What a winged helix-turn-helix surface asks of a nanobody, one substitution at a time

The residue to watch on this target is a phenylalanine near its C-terminal end. It sits on a helix, with a methionine one turn before it, another phenylalanine one turn after it, and glutamines, an arginine and acidic residues close by. A binder here has to cover greasy side chains without neglecting the polar ones around them. The target is an ArnR1-like winged helix-turn-helix domain-containing protein, and folds of this family are best known for binding DNA. The sequence used may be only one domain of it.

Target sequence: MKRKRSRTDIIHDMLRCILEKNNRIKPTHLMYKSNLSHSQMNLYLEELLKMGLIGKIAEKGKTLIMTTTKGTDFYRQYSQMREFEKTFGLE

The binder is a nanobody, a single antibody domain that usually makes contact through three loops, CDR1, CDR2 and CDR3. Its residues are numbered here simply by position along the chain, not by an antibody numbering scheme.

Starting nanobody: QVQLQESGGGLVQAGGSLRLSCVASGRISSNSIMVWFRQAPGKERKFVAAILLGITKYAESVKGRFTISRDNAKNTVHLQMNSLKPEDTAVYYCHSLNFFLKEEYWGKGTQVTVSS

Folding the sequences together gives this model.
């Protein structure tokens, strides 16, 4: 059955995109790479900040997004469990 | 390199309990998956339980009877086995996986024998 991205899948995708850009990405680039609407981006960005998974940094007049240690750990946990489930099945 | 050592196995009557421990001799990332497998005589090694931080998974045959836990500070993983049955008789192996670090370790196993 075809499956839409869950909320947790979207959060994982955003964290992956941030890490792929050397843990420094412009908000507009993150929105594009994560395939989010502007309203979704605002909602998820605020949620990730509240959960302490990302931070904002100011650099030469620009706002950039980075993961926190907690955010990187969350990304790793989710990724590893997905790989384990693939390797050993759902049973 | 890292070595995993199981302990706590032995002979127990059906309905009894055992607590297995697995101690790592070196550093294992807190993000590594820790797994228990078991192998009965003449059979393939089968999944029993896994833990990744707070996420646990169990084989259907042990749900409600077995509990996996991890103590990162002591580099130890436990398997509490309750309501043991003769079909739980096997060598139990501790296993560590980390897909990001491409690390995999196996213990040498500990025998669990459940008599009727």
């Amino acid at each position: 059955m075809k499956r839409k991205r869950s909320r947790t899948d979207i959060i994982h995708d955003m964290l992956r995109c941030i890490l792929e850009k050397n843990n420094r990405i412009k908000p507009t680039h993150l929105m594009y790479k994560s395939n989010l609407s502007h309203s979704q981006m605002n909602l998820y960005l605020e949620e990730l900040l509240k959960m302490g998974l990302i931070g904002k940094i100011a650099e030469k007049g620009k706002t950039l997004i980075m993961t926190t240690t907690k955010g990187t750990d969350f990304y790793r946990q989710y990724s590893q469990m997905r790989e384990f489930e693939k390797t050993f099945g759902l049973e | 390199q890292v070595q995993l050592q199981e302990s706590g196995g032995g002979l127990v009557q059906a309905g009894g309990s055992l607590r297995l421990s697995c101690v790592a001799s070196g550093r294992i990332s807190s993000n590594s998956i820790m797994v228990w497998f078991r192998q009965a005589p003449g059979k393939e090694r089968k999944f029993v339980a896994a833990i990744l931080l707070g996420i646990t998974k169990y084989a259907e045959s042990v749900k409600g009877r077995f509990t996996i836990s991890r103590d990162n500070a002591k580099n130890t993983v436990h398997l509490q086995m309750n309501s043991l049955k003769p079909e739980d008789t096997a060598v139990y192996y501790c296993h560590s996986l980390n897909f990001f670090l491409k690390e995999e370790y196996w213990g040498k196993g500990t025998q669990v024998t459940v008599s009727s």

The phenylalanine above is F84 of the target, the methionine is M81 and the second phenylalanine is F88. The structures here are computed, and so are the outcomes, which come from a model scoring predicted interfaces; nothing was measured, and whether any of these designs binds is unknown. For the starting nanobody the model gave no reliable placement on the target, so its contacts can't be described. Each variant was compared with the current lead, which at the outset was that starting nanobody.

The first variant carried F100L, in CDR3 of the binder. The substitution was predicted to be neutral, so the lead stayed as it was. It swaps an aromatic ring for a smaller, branched greasy side chain. Neither version was placed reliably, so there are no contacts to explain the result.

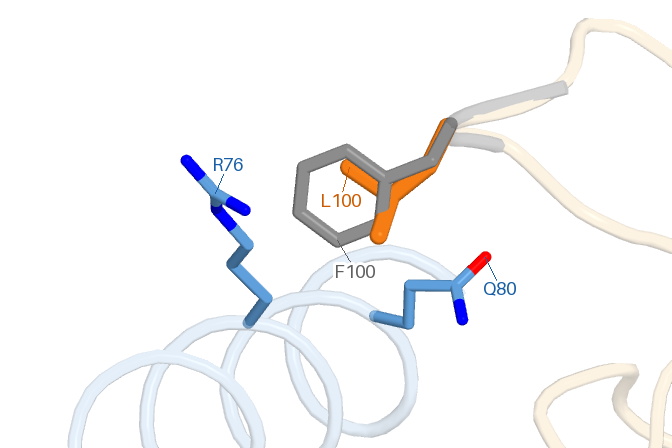
Close-up of F100L, with the old side chain in gray, the new one in orange and target residues R76 and Q80 in blue; the old binder is laid onto the new pose. Dashes in these pictures mark polar contacts in a single prediction; the discussion ignores those that don't recur across predictions.

Next came F100M at the same CDR3 position. The predicted effect was again neutral, and the lead was kept. Methionine is greasy like phenylalanine, but flexible and without a ring. The model had no dependable pose before or after, so the contacts are silent on why the change made no difference.

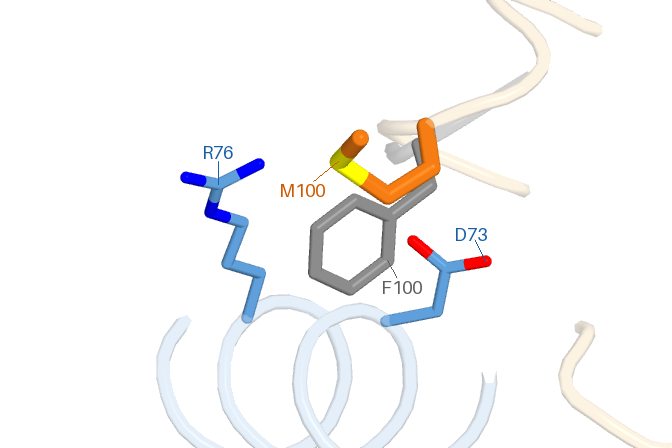
Close-up of F100M with target residues D73 and R76, the old binder laid onto the new pose.

The third variant moved to CDR2 with L52I. It was expected to bind about as well as the lead, which therefore didn't change. Leucine and isoleucine are the same size and equally nonpolar, differing only in where the side chain branches, and that similarity may be why little happened. No trustworthy contacts were available for either one.

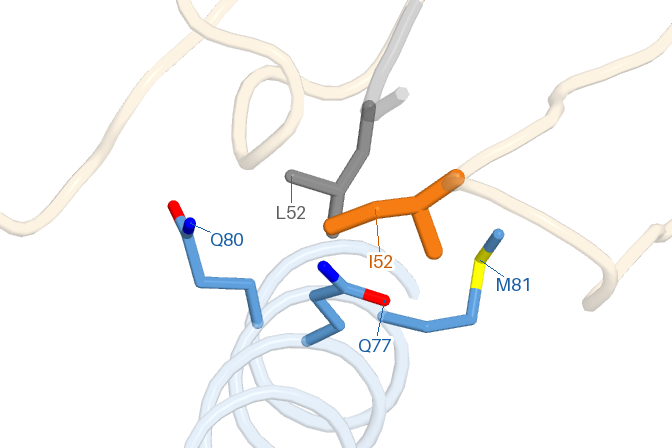
Close-up of L52I with target residues Q77, Q80 and M81.

L52R then put a long, positively charged side chain at that same CDR2 position. Predicted binding was weaker, and the variant was dropped. Position 52 had no reliable contacts before or after, so the cause can only be inferred: a charge is costly to bury against nonpolar surface, and the neutral result for isoleucine fits a position that prefers to stay greasy.

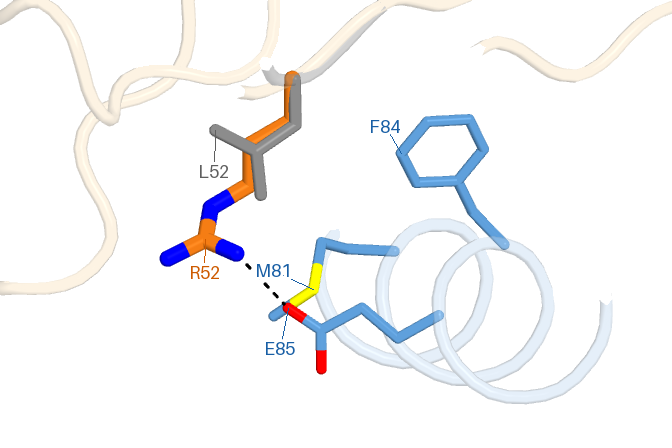
Close-up of L52R with target residues M81, F84 and E85, the old binder laid onto the new pose.

In CDR1, I33N replaced a greasy side chain with a polar amide. This substitution was predicted to be deleterious, and the lead carried on without it. The pose was uncertain on both sides of the comparison. Losing nonpolar surface is a plausible reason, but no contact confirms it.

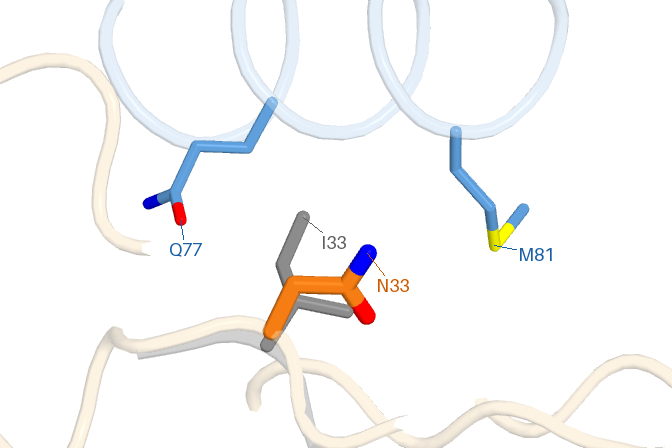
Close-up of I33N with target residues Q77 and M81, the old binder laid onto the new pose.

F99L, in CDR3, was the next substitution. The model expected no real change in binding, and the lead stood. Here the new side chain did get a contact: L99 rested against Q80 of the target. What F99 had been doing in the lead wasn't resolved, so it's impossible to say whether that contact was gained or merely kept. Either way, it brought no predicted benefit.

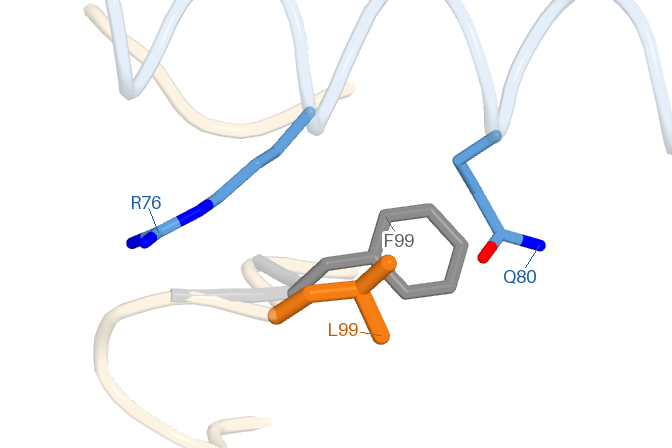
Close-up of F99L with target residues R76 and Q80, the old binder laid onto the new pose.

Back at position 100 in CDR3, F100P brought in proline, which has no aromatic ring and stiffens the backbone. It was predicted to be neutral and wasn't carried forward. A rigid residue in a binding loop might be expected to matter, yet the scoring didn't register it. With no dependable pose for either version, the contacts offer no reason.

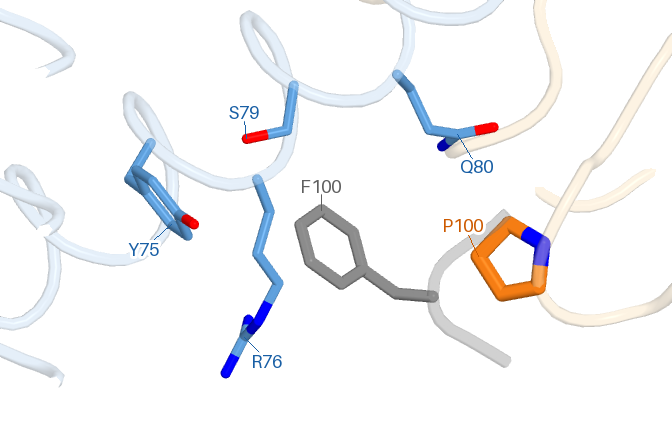
Close-up of F100P with target residues Y75, R76, S79 and Q80.

F100D was a harsher swap, an acidic side chain for a large aromatic one. Even so, the predicted effect was neutral, and the lead remained in place. Leucine, methionine, proline and aspartate had now all scored like phenylalanine here. When side chains this different look alike and none is placed reliably, the likeliest reading is that the model couldn't yet say what position 100 does, not that anything is welcome there.

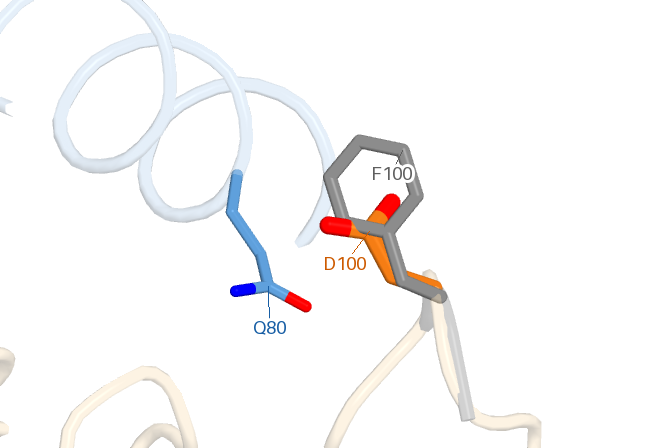
Close-up of F100D with target residue Q80, the old binder laid onto the new pose.

L53F enlarged a greasy CDR2 side chain into an aromatic one. Predicted binding was essentially unchanged, so the lead was left alone. The model settled on no clear contacts for L53 or F53, and the result has no structural explanation.

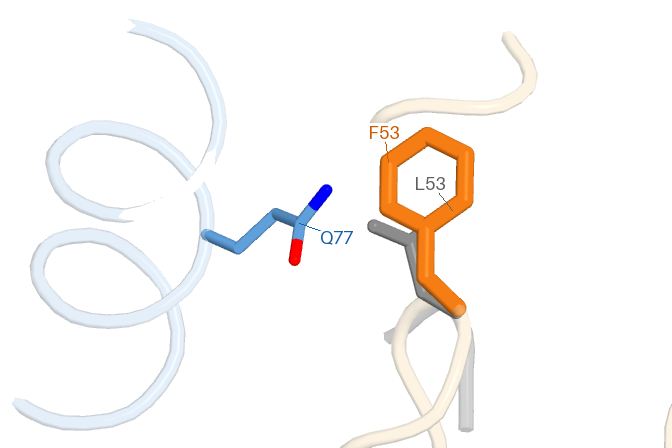
Close-up of L53F with target residue Q77.

L52V returned to position 52 in CDR2, this time trimming leucine to the smaller valine. The predicted effect was positive, and L52V became the current lead. L52 had had no reliable contacts, while V52 was modelled against Q77 and M81 of the target. Valine is nonpolar, which suits the side chain of M81, and its smaller size may fit better than leucine or isoleucine. That reading agrees with the neutral isoleucine and the unfavorable arginine.

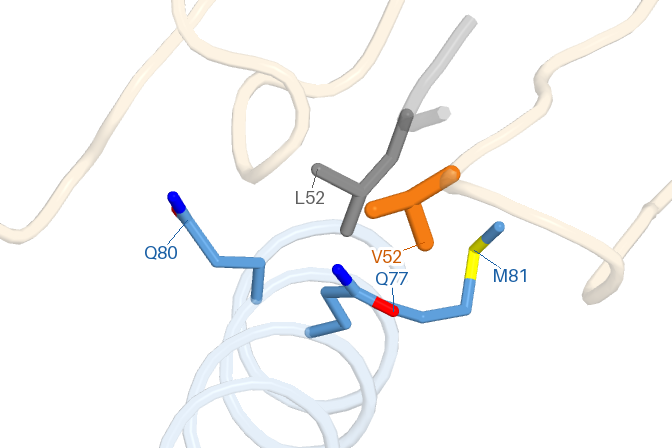
Close-up of L52V with target residues Q77, Q80 and M81.

With V52 in place, A50G was tried, also in CDR2. It was predicted to be a weaker binder than the current lead and was set aside. In the lead, A50 sat against M81 and F84. Glycine has no side chain to do that, and the variant no longer had a reliable pose. The substitution removes only a methyl group, but that group was touching two greasy target residues, and its loss probably contributed.

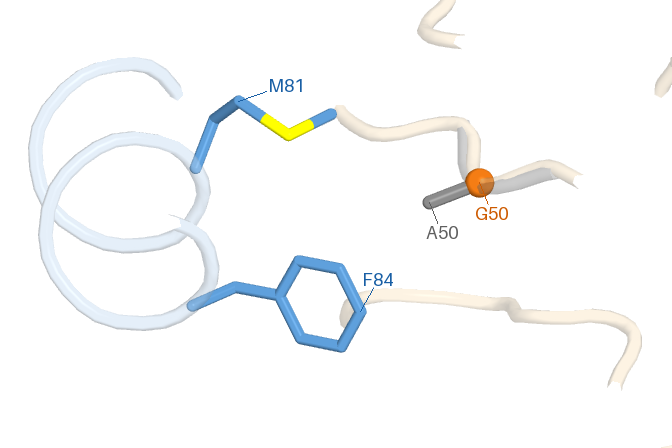
Close-up of A50G with target residues M81 and F84, the variant laid onto the earlier design's pose.

F100L was then tested again, now on the lead carrying V52. This time the substitution was predicted to be deleterious, and F100 was retained. In this lead F100 lay against R76 and Q80 of the target, whereas L100 had no dependable placement. A flat aromatic ring can pack well against the long side chains of arginine and glutamine, and leucine offers less surface for it. The same swap had looked neutral on the starting nanobody, a reminder that a result belongs to the background it was tested in.

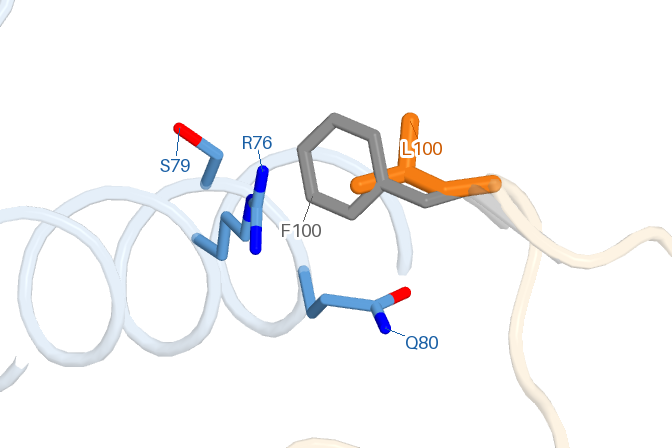
Close-up of F100L with target residues R76, S79 and Q80, the variant laid onto the earlier design's pose.

L97H put a polar, ring-bearing side chain in place of a greasy one in CDR3. Predicted binding was weaker, and the lead kept L97. That leucine had made only slight contact with F84, and H97 came without a reliable pose. Histidine is a poorer match for a nonpolar neighbor such as F84, which may be part of the answer, although so small a contact doesn't fully account for the drop.

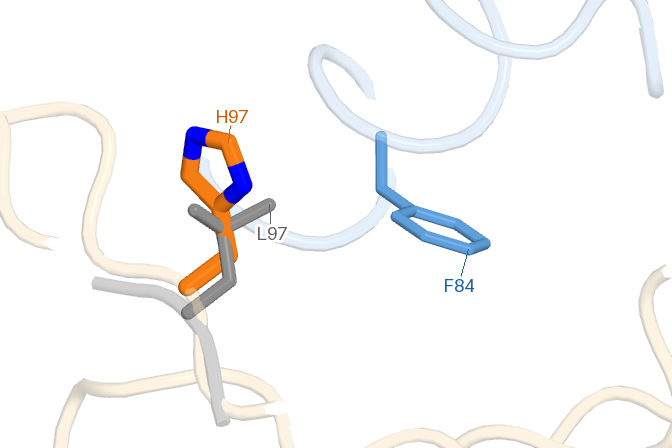
Close-up of L97H with target residue F84.

I55F, in CDR2, exchanged a branched aliphatic side chain for an aromatic one. It was expected to be a stronger binder, and it joined L52V in the current lead. I55 had rested against Y78 and M81. F55 kept Y78, gave up M81, and reached T8, F74 and Q77. The larger ring covers more of the target and sits beside two other aromatic residues, F74 and Y78, which is the likely source of the gain.

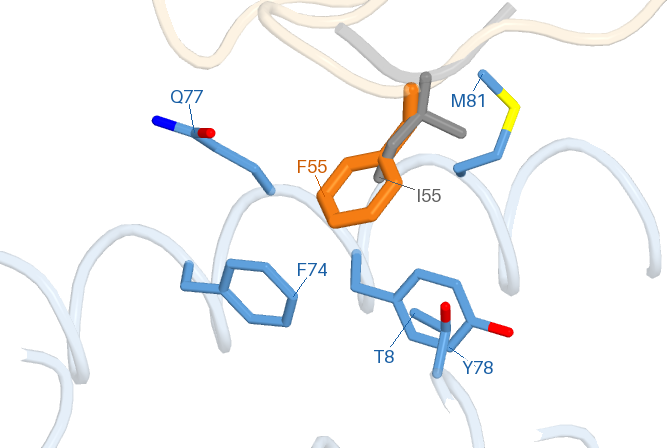
Close-up of I55F with target residues T8, F74, Q77, Y78 and M81.

S30K, in CDR1, offered a positive charge where a small polar residue had been. The substitution was predicted to be neutral, and S30 stayed. S30 had no steady contact with the target, while K30 formed a salt bridge with the acidic D73. Opposite charges attract, but both must shed water to pair, and that cost may have canceled the gain.

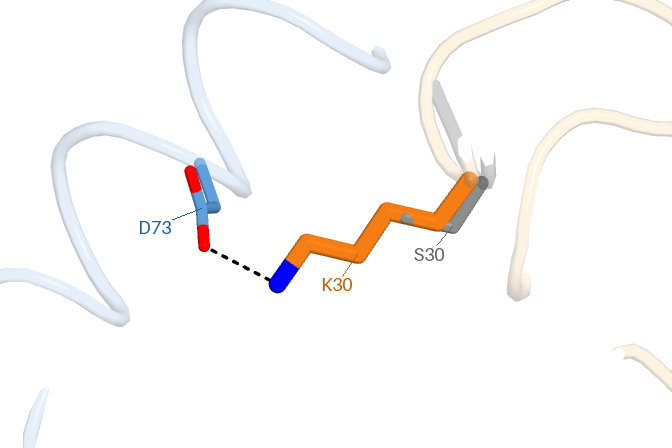
Close-up of S30K with target residue D73.

L53G took away a whole greasy side chain in CDR2. The predicted effect was strongly positive, far above the current lead, and L53G was carried forward. The contacts don't explain it. L53 had packed against Q77, and G53 only grazed that residue; elsewhere, the packing of the binder's L97 on F84 disappeared as well. On paper the interface lost contacts and still scored much better. One possibility is that the bulk of leucine was holding the loop in a poorer position, but that remains a guess.

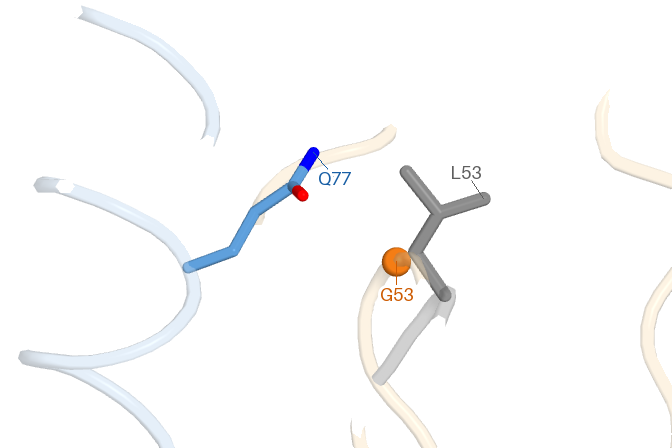
Close-up of L53G with target residue Q77.

The best design overall is therefore the starting nanobody with L52V/I55F/L53G, predicted to be a far stronger binder than the start and, unlike it, placed with confidence on the target.

Final nanobody: QVQLQESGGGLVQAGGSLRLSCVASGRISSNSIMVWFRQAPGKERKFVAAIVGGFTKYAESVKGRFTISRDNAKNTVHLQMNSLKPEDTAVYYCHSLNFFLKEEYWGKGTQVTVSS

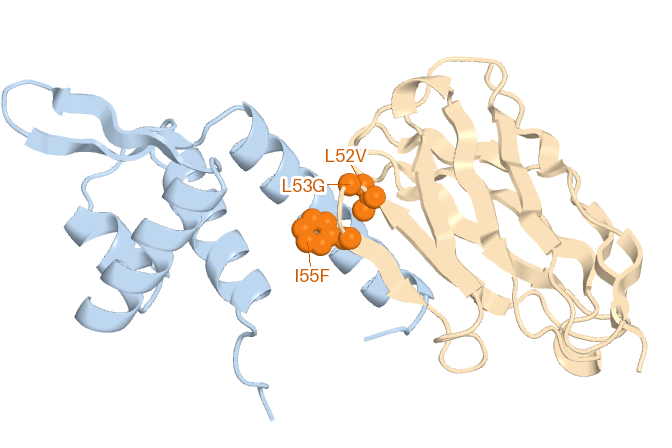
The whole final complex, with the target in pale blue, the binder in pale orange and the side chains that differ from the start as orange spheres.

What does this target want from a binder? The predictions favor a greasy center built around F84. In the final model, I33, V35, F37, F47, A50 and F99 of the nanobody all pack on it, with F37 also reaching F88 and F47 reaching L90. Of these, only I33, A50 and F99 were varied. Asparagine at 33 and glycine at 50 were predicted to be worse, while leucine at 99 was neutral on the starting nanobody, so a nonpolar side chain seems to be enough there.

Beside that center, position 52 favors a small nonpolar residue against Q77 and M81: valine beat leucine, isoleucine changed nothing, and arginine hurt. Position 55 favors an aromatic ring that can reach T8, F74, Q77 and Y78. Position 53 favors glycine, for reasons the contacts don't show. Position 100 favors phenylalanine over leucine against R76 and Q80, though only once the lead had a usable pose; the earlier neutral results there say little.

The polar rim needs matching partners. In the final model, N31 hydrogen-bonds to Q77 and, through its backbone, to Q80. N98 also hydrogen-bonds to Q80, as does the backbone of F99. K57 forms a salt bridge with E85, and its side chain hydrogen-bonds to the backbone of L90. None of these three polar side chains was varied, so their value is read from the contacts alone.

As for what to avoid, the predictions argue against a charge at 52, a polar amide at 33, and trimming A50. They also disfavor histidine at 97, but with less certainty about the reason, since the best design scored well even after L97 lost its packing on F84. An added salt bridge, as K30 showed with D73, isn't expected to help by itself.